# Recognizing a DUF2283 protein with an antibody Fv

A surface that mixes carboxylates with aromatic and aliphatic side chains poses a problem of balance. Covering its nonpolar groups is favorable, but a charge stripped of water in the process needs a new partner. An archaeal DUF2283 domain-containing protein presented such a site, built mostly from strands, to an antibody Fv. All structures and binding changes described here were computed, and none was confirmed by measurement.

Target: MKVEYDKEADAAYIYLKYPILDGEAKRTIQLNDNIVLDFDKDKKLIGVEILDASSVLNRKALLEVQSS

Starting Fv: VH: EVQLLESGGGLVQPGGSLRLSCAASGFDEFVLKESWVRQAPGKGLEWVSSILPEIDTTYYADSVKGRFTISRDNSKNTLYLQMNSLRAEDTAVYYCAREIRQPGLRGKQQEVWGQGTTVTVSS VL: QAVLTQPASLSASPGASASLTCTLRSGINVGGKRIYWYQQKPGSPPQYLLRYSSGSIKQQGSGVPSRFSGSKDASANAGILLISGLQSEDEADYYCMIIQNNRWVFGGGTKLTVL

Here is the predicted structure of the unmutated complex.
């Protein structure tokens, strides 16, 4: 599991599988403006994108994402 | 190569109805959002409506809410805009657009637009 | 007050650079926004150019030359489209857009003339 965070964009990506290979994601679900889920061919969750991370994540989670 | 083609435009009287279609070809997965955007003659771009295709969440501009309905037929890979109670100010070229992206913060992102279909509302 | 403000027109010479601004109204901070840019030539549909979030998170549209780039000016609360090495075919209307409360909000557009 790997987490990337860009402070300038206030955006995070949580890799539940790392790396995600080209073509490995087969389905993407946008839940709302801030959260996108990526799935493989077997419908397993492989990644989560979080936009406006400072407004979406609670304080402890945000600190962990920022320290990664 | 992904291509979008709008159809269903035409001349209609005020109060009338039209259904626009947007067919996609050469396309596959990773569609985040599908949208209709219109442009009145000599004017700028105006967003009309969007749908999140996997969960059927829909959004509308205030100017069309209650009169227009966005929908999608996944089996035909086709987006629709049902337009009712049409007004002169709905006269425009209507474009459909798709947002596509790959995983990761720096994943490639693409937005594809169709050529447009013209709607004219006139007596 | 408009959500996004773009100058109505801008002129620049071939080979020079043009800097097109997209200013967000007070109360909406450019830092937290993804800025989308579009080009539209007369008689043609709009074409997606790029989306800019930060120096490390930015996406170029397919087939869009690298001489088109985005940035932000935090002190002006604005998104910026930079077009370097201007060519005559860059003469077009340019629109910015943000998503605010699940709605697409376009700027009024800038007509770029290459003299």
């Amino acid at each position: 599991m790997k987490v990337e965070y860009d402070k300038e964009a206030d955006a995070a990506y949580i890799y539940l599988k790392y790396p995600i290979l080209d073509g490995e994601a087969k389905r993407t679900i946008q839940l709302n403006d801030n959260i996108v889920l990526d799935f493989d061919k077997d419908k397993k969750l492989i990644g989560v994108e979080i936009l406006d991370a400072s407004s979406v994540l609670n304080r402890k989670a945000l600190l962990e994402v920022q320290s990664s | 190569e992904v291509q979008l083609l709008e159809s269903g435009g035409g001349l209609v009287q005020p109060g009338g109805s039209l259904r626009l279609s947007c067919a996609a070809s050469g396309f596959d997965e990773f569609v985040l959002k599908e949208s209709w955007v219109r442009q009145a003659p000599g004017k700028g771009l105006e967003w009309v409506s969007s749908i999140l295709p996997e969960i059927d969440t829909t959004y509308y501009a205030d100017s069309v809410k209650g009169r227009f309905t966005i929908s999608r037929d996944n089996s035909k890979n086709t987006l629709y805009l049902q337009m009712n109670s049409l007004r002169a100010e709905d006269t425009a070229v209507y474009y459909c657009a798709r947002e596509i992206r790959q995983p990761g913060l720096r994943g490639k992102q693409q937005e594809v637009w169709g050529q447009g279909t013209t709607v004219t509302v006139s007596s | 007050q408009a959500v996004l403000t773009q100058p109505a027109s801008l002129s620049a010479s071939p080979g020079a650079s043009a800097s097109l601004t997209c200013t967000l109204r007070s109360g909406i901070n450019v830092g937290g926004k993804r800025i989308y840019w579009y080009q539209q030539k007369p008689g043609s549909p709009p074409q997606y150019l790029l989306r800019y979030s930060s120096g490390s998170i930015k996406q170029q549209g397919s087939g869009v030359p690298s001489r088109f780039s985005g940035s932000k000016d935090a002190s002006a609360n604005a998104g910026i489209l930079l077009i370097s090495g201007l060519q005559s075919e860059d003469e077009a209307d340019y629109y910015c857009m943000i998503i605010q409360n699940n709605r697409w909000v376009f700027g009024g557009g800038t007509k770029l003339t290459v003299l």

Numbering is sequential along each chain and follows no antibody scheme. Binder residues are marked heavy or light, and unmarked residues belong to the target. Each step mutated the incumbent, the best design up to that point.

## 1. Heavy L32D/L105F and light S54R

For heavy L32D/L105F with light S54R, the prediction was a severe loss of binding. In CDR-H3, heavy Leu105 had rested against Glu4, Tyr5 and Ala11 through Tyr13, while light Ser54 in CDR-L2 hydrogen-bonded to Asp6. Heavy Leu32 in CDR-H1 had only grazed the target. The variant could not be placed reliably, so the cause remained unknown, and the starting design stood.

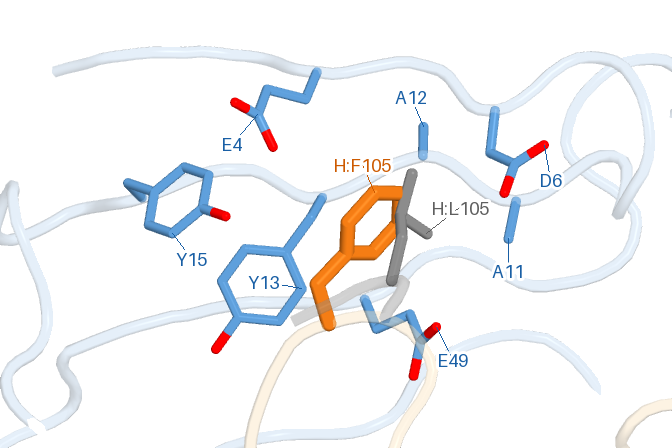
Heavy L105F, with the old side chain gray, the new one orange, and target residues including Glu4, Ala11 and Tyr13 blue. Here and below, any dashes link polar atoms that lie close in one sampled model; a bond that most other predictions lack is treated as absent in the text.

## 2. Heavy L105P/R106F and light S54A

Compared with the incumbent, heavy L105P/R106F with light S54A produced tighter predicted binding and was carried forward. The pose shifted. Heavy Phe106, replacing an arginine paired with Glu4, took over the Ala11, Ala12 and Tyr13 patch from heavy Leu105 and made a backbone hydrogen bond to Glu49. Heavy Pro105 settled against Tyr13, Tyr15 and Ile20. Light Ala54 touched Asp10, having given up the bond to Asp6. Broader nonpolar burial plausibly outweighed the polar losses, although no mutation was tested alone.

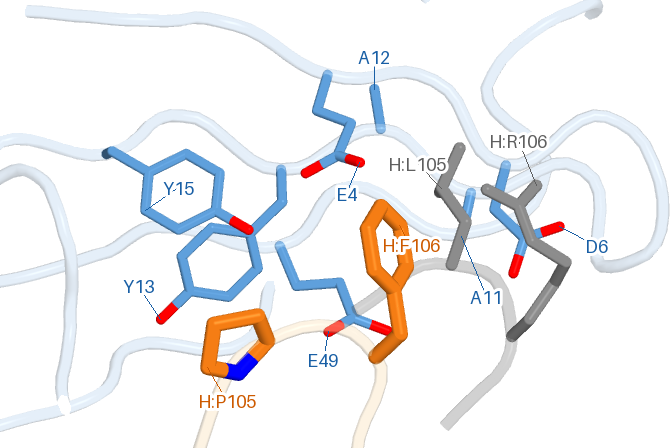
Heavy L105P/R106F near Ala11, Ala12, Tyr13 and Tyr15, with the old binder laid onto the new pose.

## 3. Heavy I55K/R101F

The Fv bearing heavy I55K/R101F was predicted to be a far weaker binder than the incumbent. Heavy Arg101 in CDR-H3 had bridged Asp38 and Glu49, hydrogen-bonded to Thr28 and leaned on Val36. Heavy Ile55 in CDR-H2 had covered Leu31. No dependable pose emerged, but a phenyl ring cannot compensate carboxylates and lysine is a poor partner for leucine, so either mutation could have hurt.

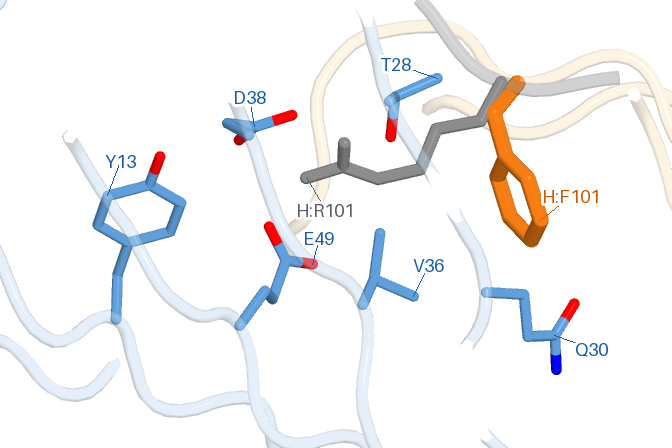
Heavy R101F near Thr28, Asp38 and Glu49, with the variant laid onto the earlier pose.

## 4. Heavy G104Y/Q109K and light S56H

With heavy G104Y/Q109K and light S56H, modelled binding weakened sharply. Heavy Tyr104 reached Tyr13, Ile20 and Leu21, but the glycine's backbone hydrogen bond to Asp38 disappeared. Heavy Arg101 also lost Thr28, and heavy Pro103 lost Arg27 and Thr28. Heavy Lys109 and light His56 stayed peripheral, like their predecessors. The ring's new contacts may have come at the price of unseating CDR-H3.

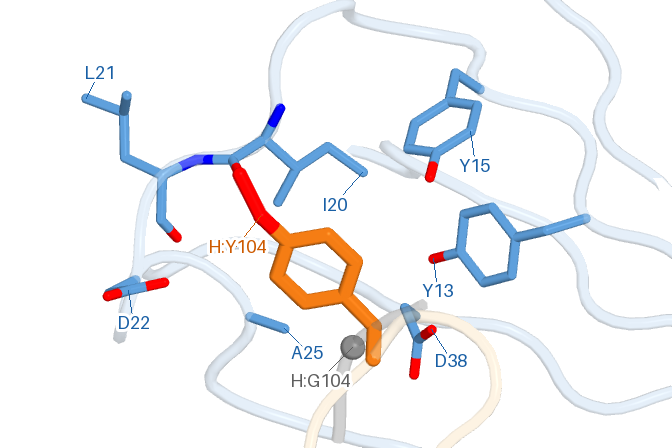
Heavy G104Y with Tyr13, Ile20, Leu21 and Asp38.

## 5. Heavy K33I/G104T/F106G

The computed verdict on heavy K33I/G104T/F106G was much poorer binding. The mutations removed the charge that paired heavy Lys33, in CDR-H1, with Asp33, put a branched residue where glycine had bonded to Asp38, and deleted the ring covering Ala11 through Tyr13. Without a trustworthy model of the complex, the damage could not be apportioned.

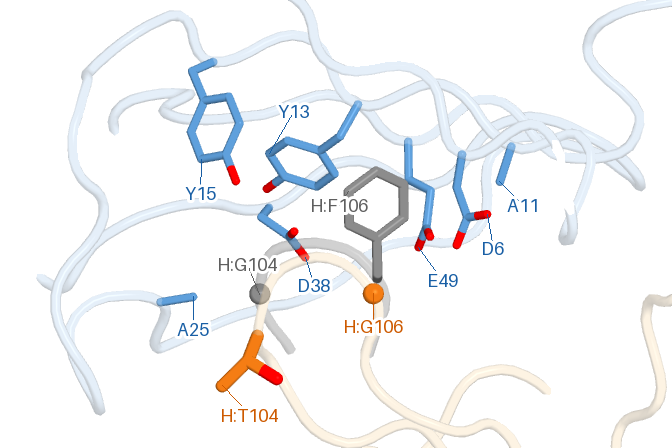
Heavy G104T/F106G with Ala11, Tyr13, Asp38 and Glu49.

## 6. Heavy L32Q/L52I/R101G

Set against the incumbent, heavy L32Q/L52I/R101G gave far looser predicted binding. Heavy Leu32 had lain against Thr28 and Gln30, and heavy Leu52 in CDR-H2 had brushed Gln30 and Leu31. The new pose was uncertain. As in step 3, losing the arginine between Asp38 and Glu49 was a likely cause, though other mutations again accompanied it.

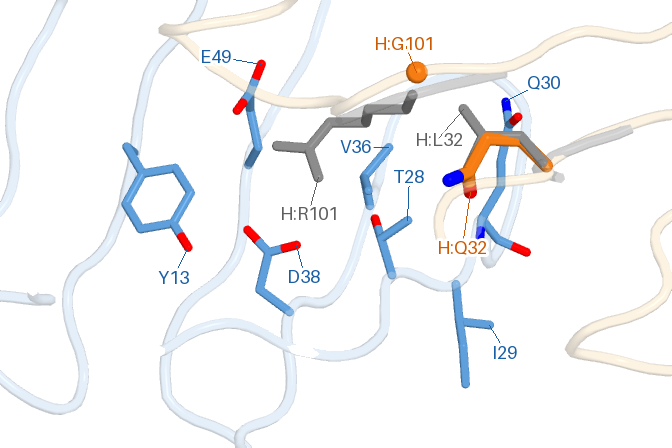
Heavy L32Q/R101G near Thr28, Gln30, Asp38 and Glu49, with the variant laid onto the earlier pose.

## 7. Light G32E/S56H/I57R

The variant carrying light G32E/S56H/I57R was comparable to the incumbent in predicted binding and was not adopted. Light Arg57 kept the isoleucine's contact with Glu8 and added a salt bridge to Asp6. Both it and light His56 formed hydrogen bonds with Glu8 involving backbone atoms, while light Glu32 in CDR-L1 drew closer to the target's Ser55. The added polar interactions perhaps only repaid the cost of displacing water.

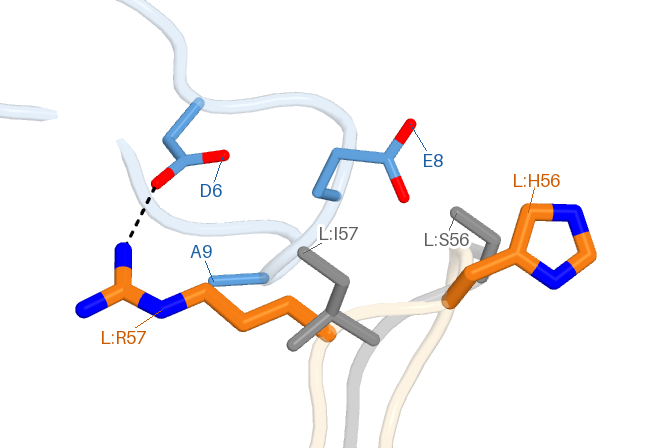
Light S56H/I57R with Asp6, Glu8 and Ala9.

## 8. Heavy E54M/G104R and light G55W

With heavy E54M/G104R and light G55W, computed binding held steady, and the incumbent remained. Heavy Met54 in CDR-H2 touched Ile29 as the glutamate had. Light Trp55 spread over the target's Tyr5, Lys7 and Ser54, where glycine had offered little. Heavy Arg104 lost the bond to Asp38, and heavy Pro103 lost packing. Gains and losses may have cancelled, but evidently heavy Gly104 was replaceable in this combination.

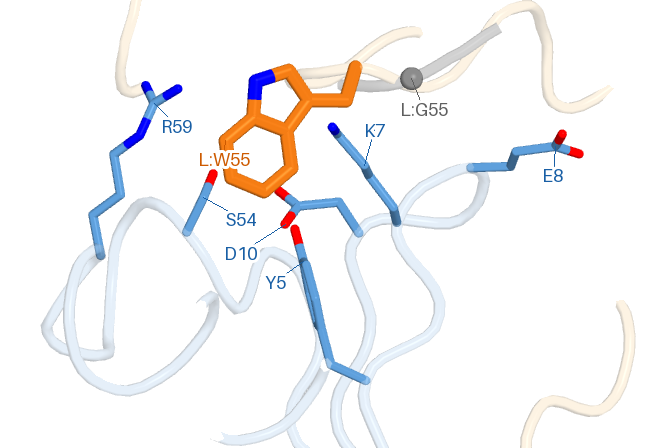
Light G55W with the target's Tyr5, Lys7 and Ser54.

## 9. Heavy V31D/F106G and light I99S

For heavy V31D/F106G with light I99S, the prediction was a steep decline in binding. Heavy Gly106 left Ala11 through Tyr13 without their aromatic partner and scarcely reached Glu49. Heavy Asp31 in CDR-H1 made only glancing contacts, and light Ser99 in CDR-L3 hydrogen-bonded to Asp33, against which isoleucine had packed. The missing ring was the most plausible cause.

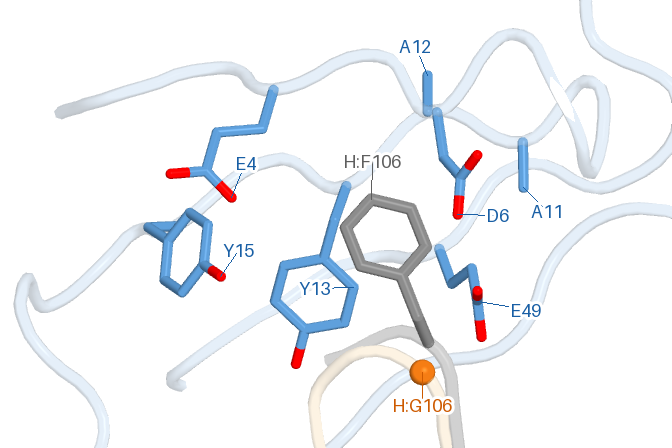
Heavy F106G with Ala11, Ala12, Tyr13 and Glu49.

## 10. Light I99S/Q100Y

Relative to the incumbent, light I99S/Q100Y produced tighter modelled binding, and both mutations were kept. Light Ser99 again offered Asp33 a hydroxyl in place of hydrocarbon, a better chemical match for a carboxylate. Light Tyr100 just reached Asp33, whereas the glutamine had made no lasting contact. Elsewhere, light Lys33 gained a salt bridge to Asp52, heavy Phe106 exchanged packing on Glu4 and Asp6 for Glu49, and the hydrogen bond from heavy Arg101 to Thr28 became a simple contact. The result suggested that the serine had not caused the decline in step 9.

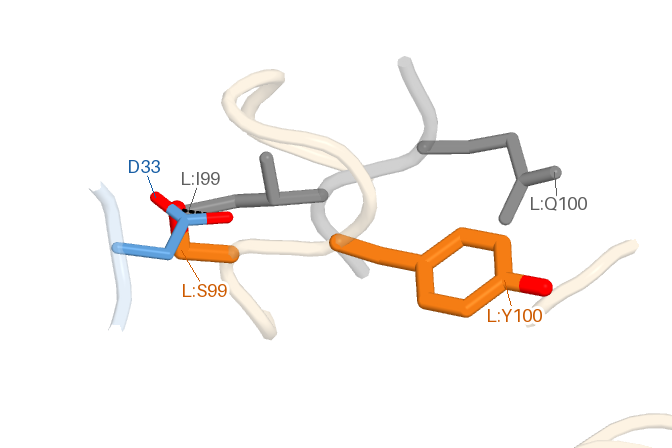
Light I99S/Q100Y beside Asp33.

## 11. Heavy D28T/K33M/E34M

The Fv with heavy D28T/K33M/E34M, all in CDR-H1, was a stronger predicted binder and became the incumbent. Heavy Met33 traded the lysine's salt bridge with Asp33 for a backbone hydrogen bond to Gln30, and heavy Arg101 regained its bond to Thr28. Heavy positions 28 and 34 had no persistent target contact before or after, so contacts explained the gain only partly. Removing net negative charge near an acidic target may have helped.

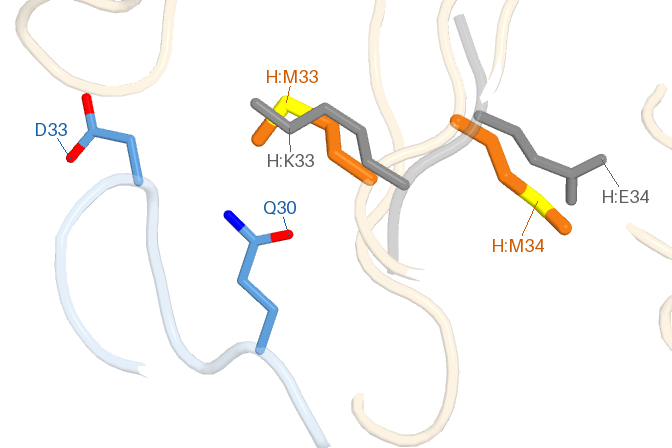
Heavy K33M/E34M with Gln30 and Asp33.

## 12. Heavy L52I and light A54V/G55A

With heavy L52I and light A54V/G55A, expected binding weakened greatly. Light Val54 met Asp10 instead of Glu8 and Ala9, although light Ala55 still bonded to Glu8. Heavy Ile52 drew back from Gln30, heavy Met33 lost its bond there, and heavy Ile55 left Leu31. Branching close to the backbone may have fitted poorly in either CDR-H2 or CDR-L2.

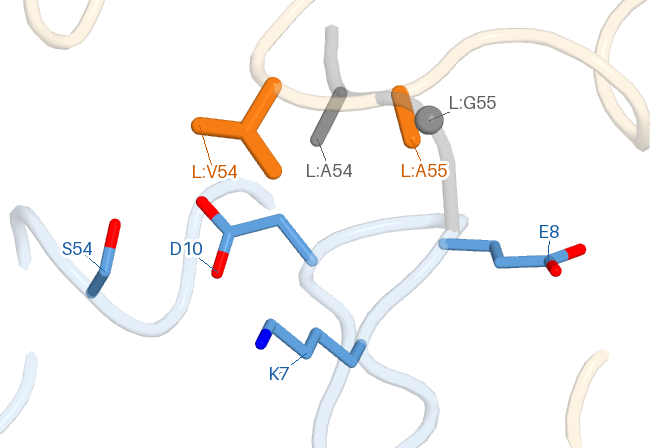
Light A54V/G55A near Lys7, Glu8 and Asp10, with the old binder laid onto the new pose.

## 13. Heavy P105T and light A54T/S99P

The computed result for heavy P105T with light A54T/S99P was a large deterioration in binding. Heavy Thr105 abandoned Tyr13, Tyr15 and Ile20, and neighboring heavy Pro103 lost Lys26 and Arg27. Light Thr54 disengaged, while light Pro99, having no donor, could not hydrogen-bond to Asp33. Heavy Pro105 may have supplied both nonpolar surface and loop shape, but three loops had changed together.

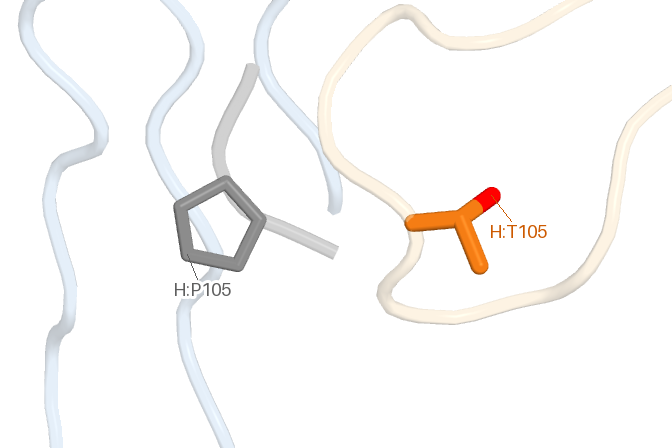
Heavy P105T, with the old binder laid onto the new pose and no target residue near enough to draw.

## 14. Heavy F106R and light S99A/Y100Q

Compared with the incumbent, heavy F106R with light S99A/Y100Q gave much looser predicted binding. Heavy Arg106 found a salt bridge to Asp6 but surrendered the ring's hold on Ala11 through Tyr13 and Glu49. Light Ala99 lacked the hydroxyl for Asp33, and light Gln100 remained marginal. The new ion pair apparently could not repay these losses.

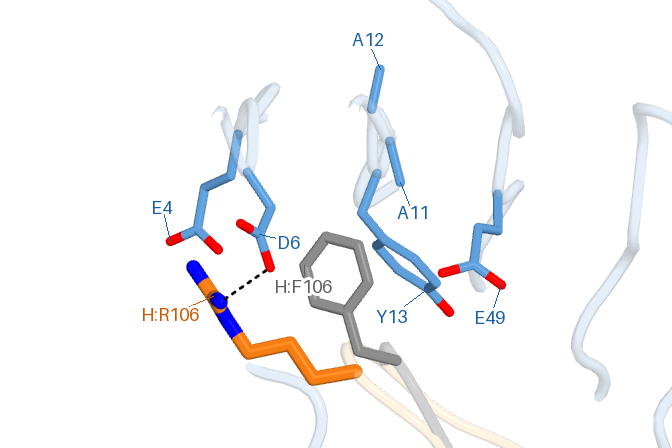
Heavy F106R with Asp6, Ala11, Ala12 and Tyr13.

## 15. Heavy T57S/F106R and light G32S

The design bearing heavy T57S/F106R and light G32S was modelled as a far weaker binder than the incumbent. This time heavy Arg106 found no stable partner. Heavy position 57 in CDR-H2 stayed off the target, and light position 32 stayed at the fringe. Such mild companion mutations strengthened the inference that the phenyl ring mattered.

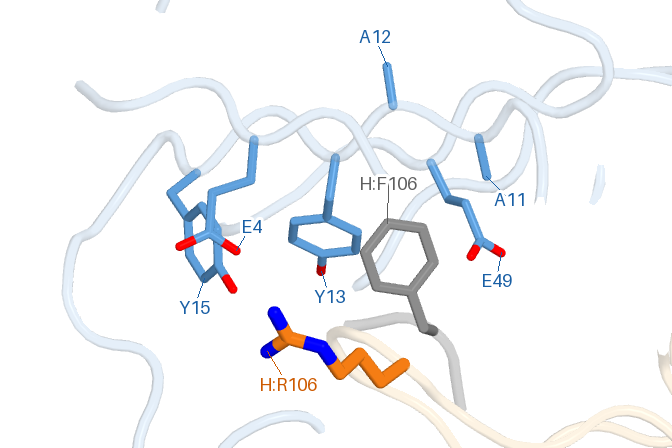
Heavy F106R with Ala11, Tyr13, Tyr15 and Glu49.

## 16. Heavy L32H/G104I and light R34I

With heavy L32H/G104I and light R34I, predicted binding fell steeply. Heavy His32 kept Gln30 and added Val36 and a hydrogen bond to Thr28. However, heavy Ile104 lost the bond to Asp38, and heavy Pro103 slipped from Ala25 and Lys26. In CDR-L1, light Ile34 retained Leu51 but forfeited the arginine's hydrogen bonds to Asn34 and the Asp33 backbone. Either loop's losses could have dominated.

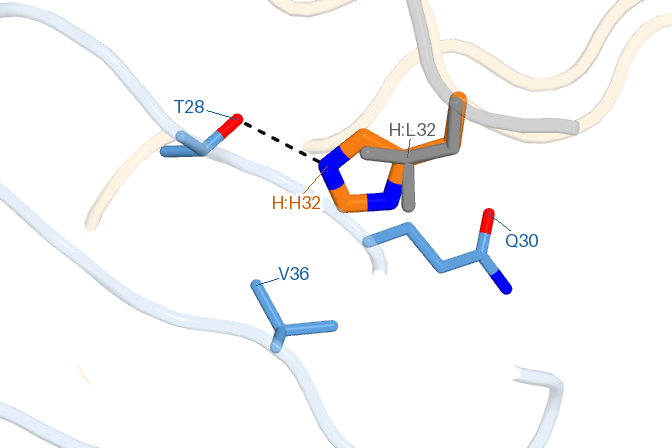
Heavy L32H with Thr28, Gln30 and Val36.

## What the predictions favor

The best design was the incumbent from step 11, predicted to bind far better than the start. It carried heavy D28T/K33M/E34M/L105P/R106F and light S54A/I99S/Q100Y.

Final Fv: VH: EVQLLESGGGLVQPGGSLRLSCAASGFTEFVLMMSWVRQAPGKGLEWVSSILPEIDTTYYADSVKGRFTISRDNSKNTLYLQMNSLRAEDTAVYYCAREIRQPGPFGKQQEVWGQGTTVTVSS VL: QAVLTQPASLSASPGASASLTCTLRSGINVGGKRIYWYQQKPGSPPQYLLRYSAGSIKQQGSGVPSRFSGSKDASANAGILLISGLQSEDEADYYCMISYNNRWVFGGGTKLTVL

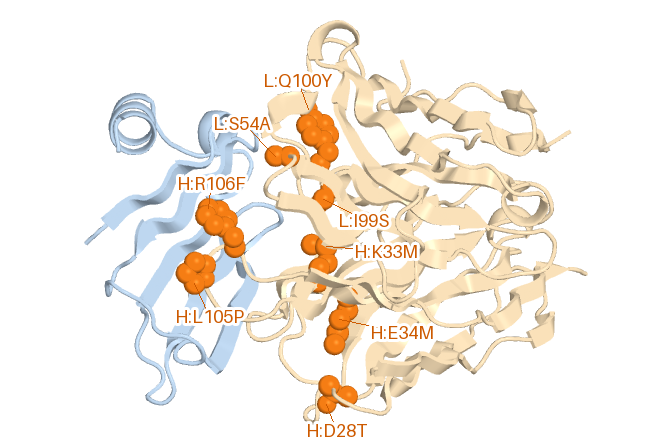
The final complex, with the target pale blue, the binder pale orange and side chains that differ from the start as orange spheres.

Because mutations came in groups, preferences at single positions remain inferences. The predictions favor a CDR-H3 that answers both chemistries of the site. Its nonpolar rings cover the hydrophobic surface, with heavy Phe106 on Ala11 through Tyr13 and heavy Pro105 on Tyr13, Tyr15 and Ile20. Its cation, heavy Arg101, pairs with Asp38 and Glu49, while heavy Pro103 lies along Ala25 through Thr28. Glycine is the safest choice at heavy 104, although arginine was tolerated in one combination.

Around this core, the models favor a small hydrogen-bond donor at light 99 for Asp33, basic residues at light 33 and 34, and a compact residue at light 54. They also favor aliphatic side chains at heavy 32, 52 and 55 against Gln30 and Leu31, and a less charged CDR-H1.

They argue against glycine or arginine at heavy 106, removal of the charge at heavy 101, and β-branched residues at heavy 52, 104 and 105 or light 54. Extra salt bridges were no guarantee of better predicted binding, even on this acidic surface.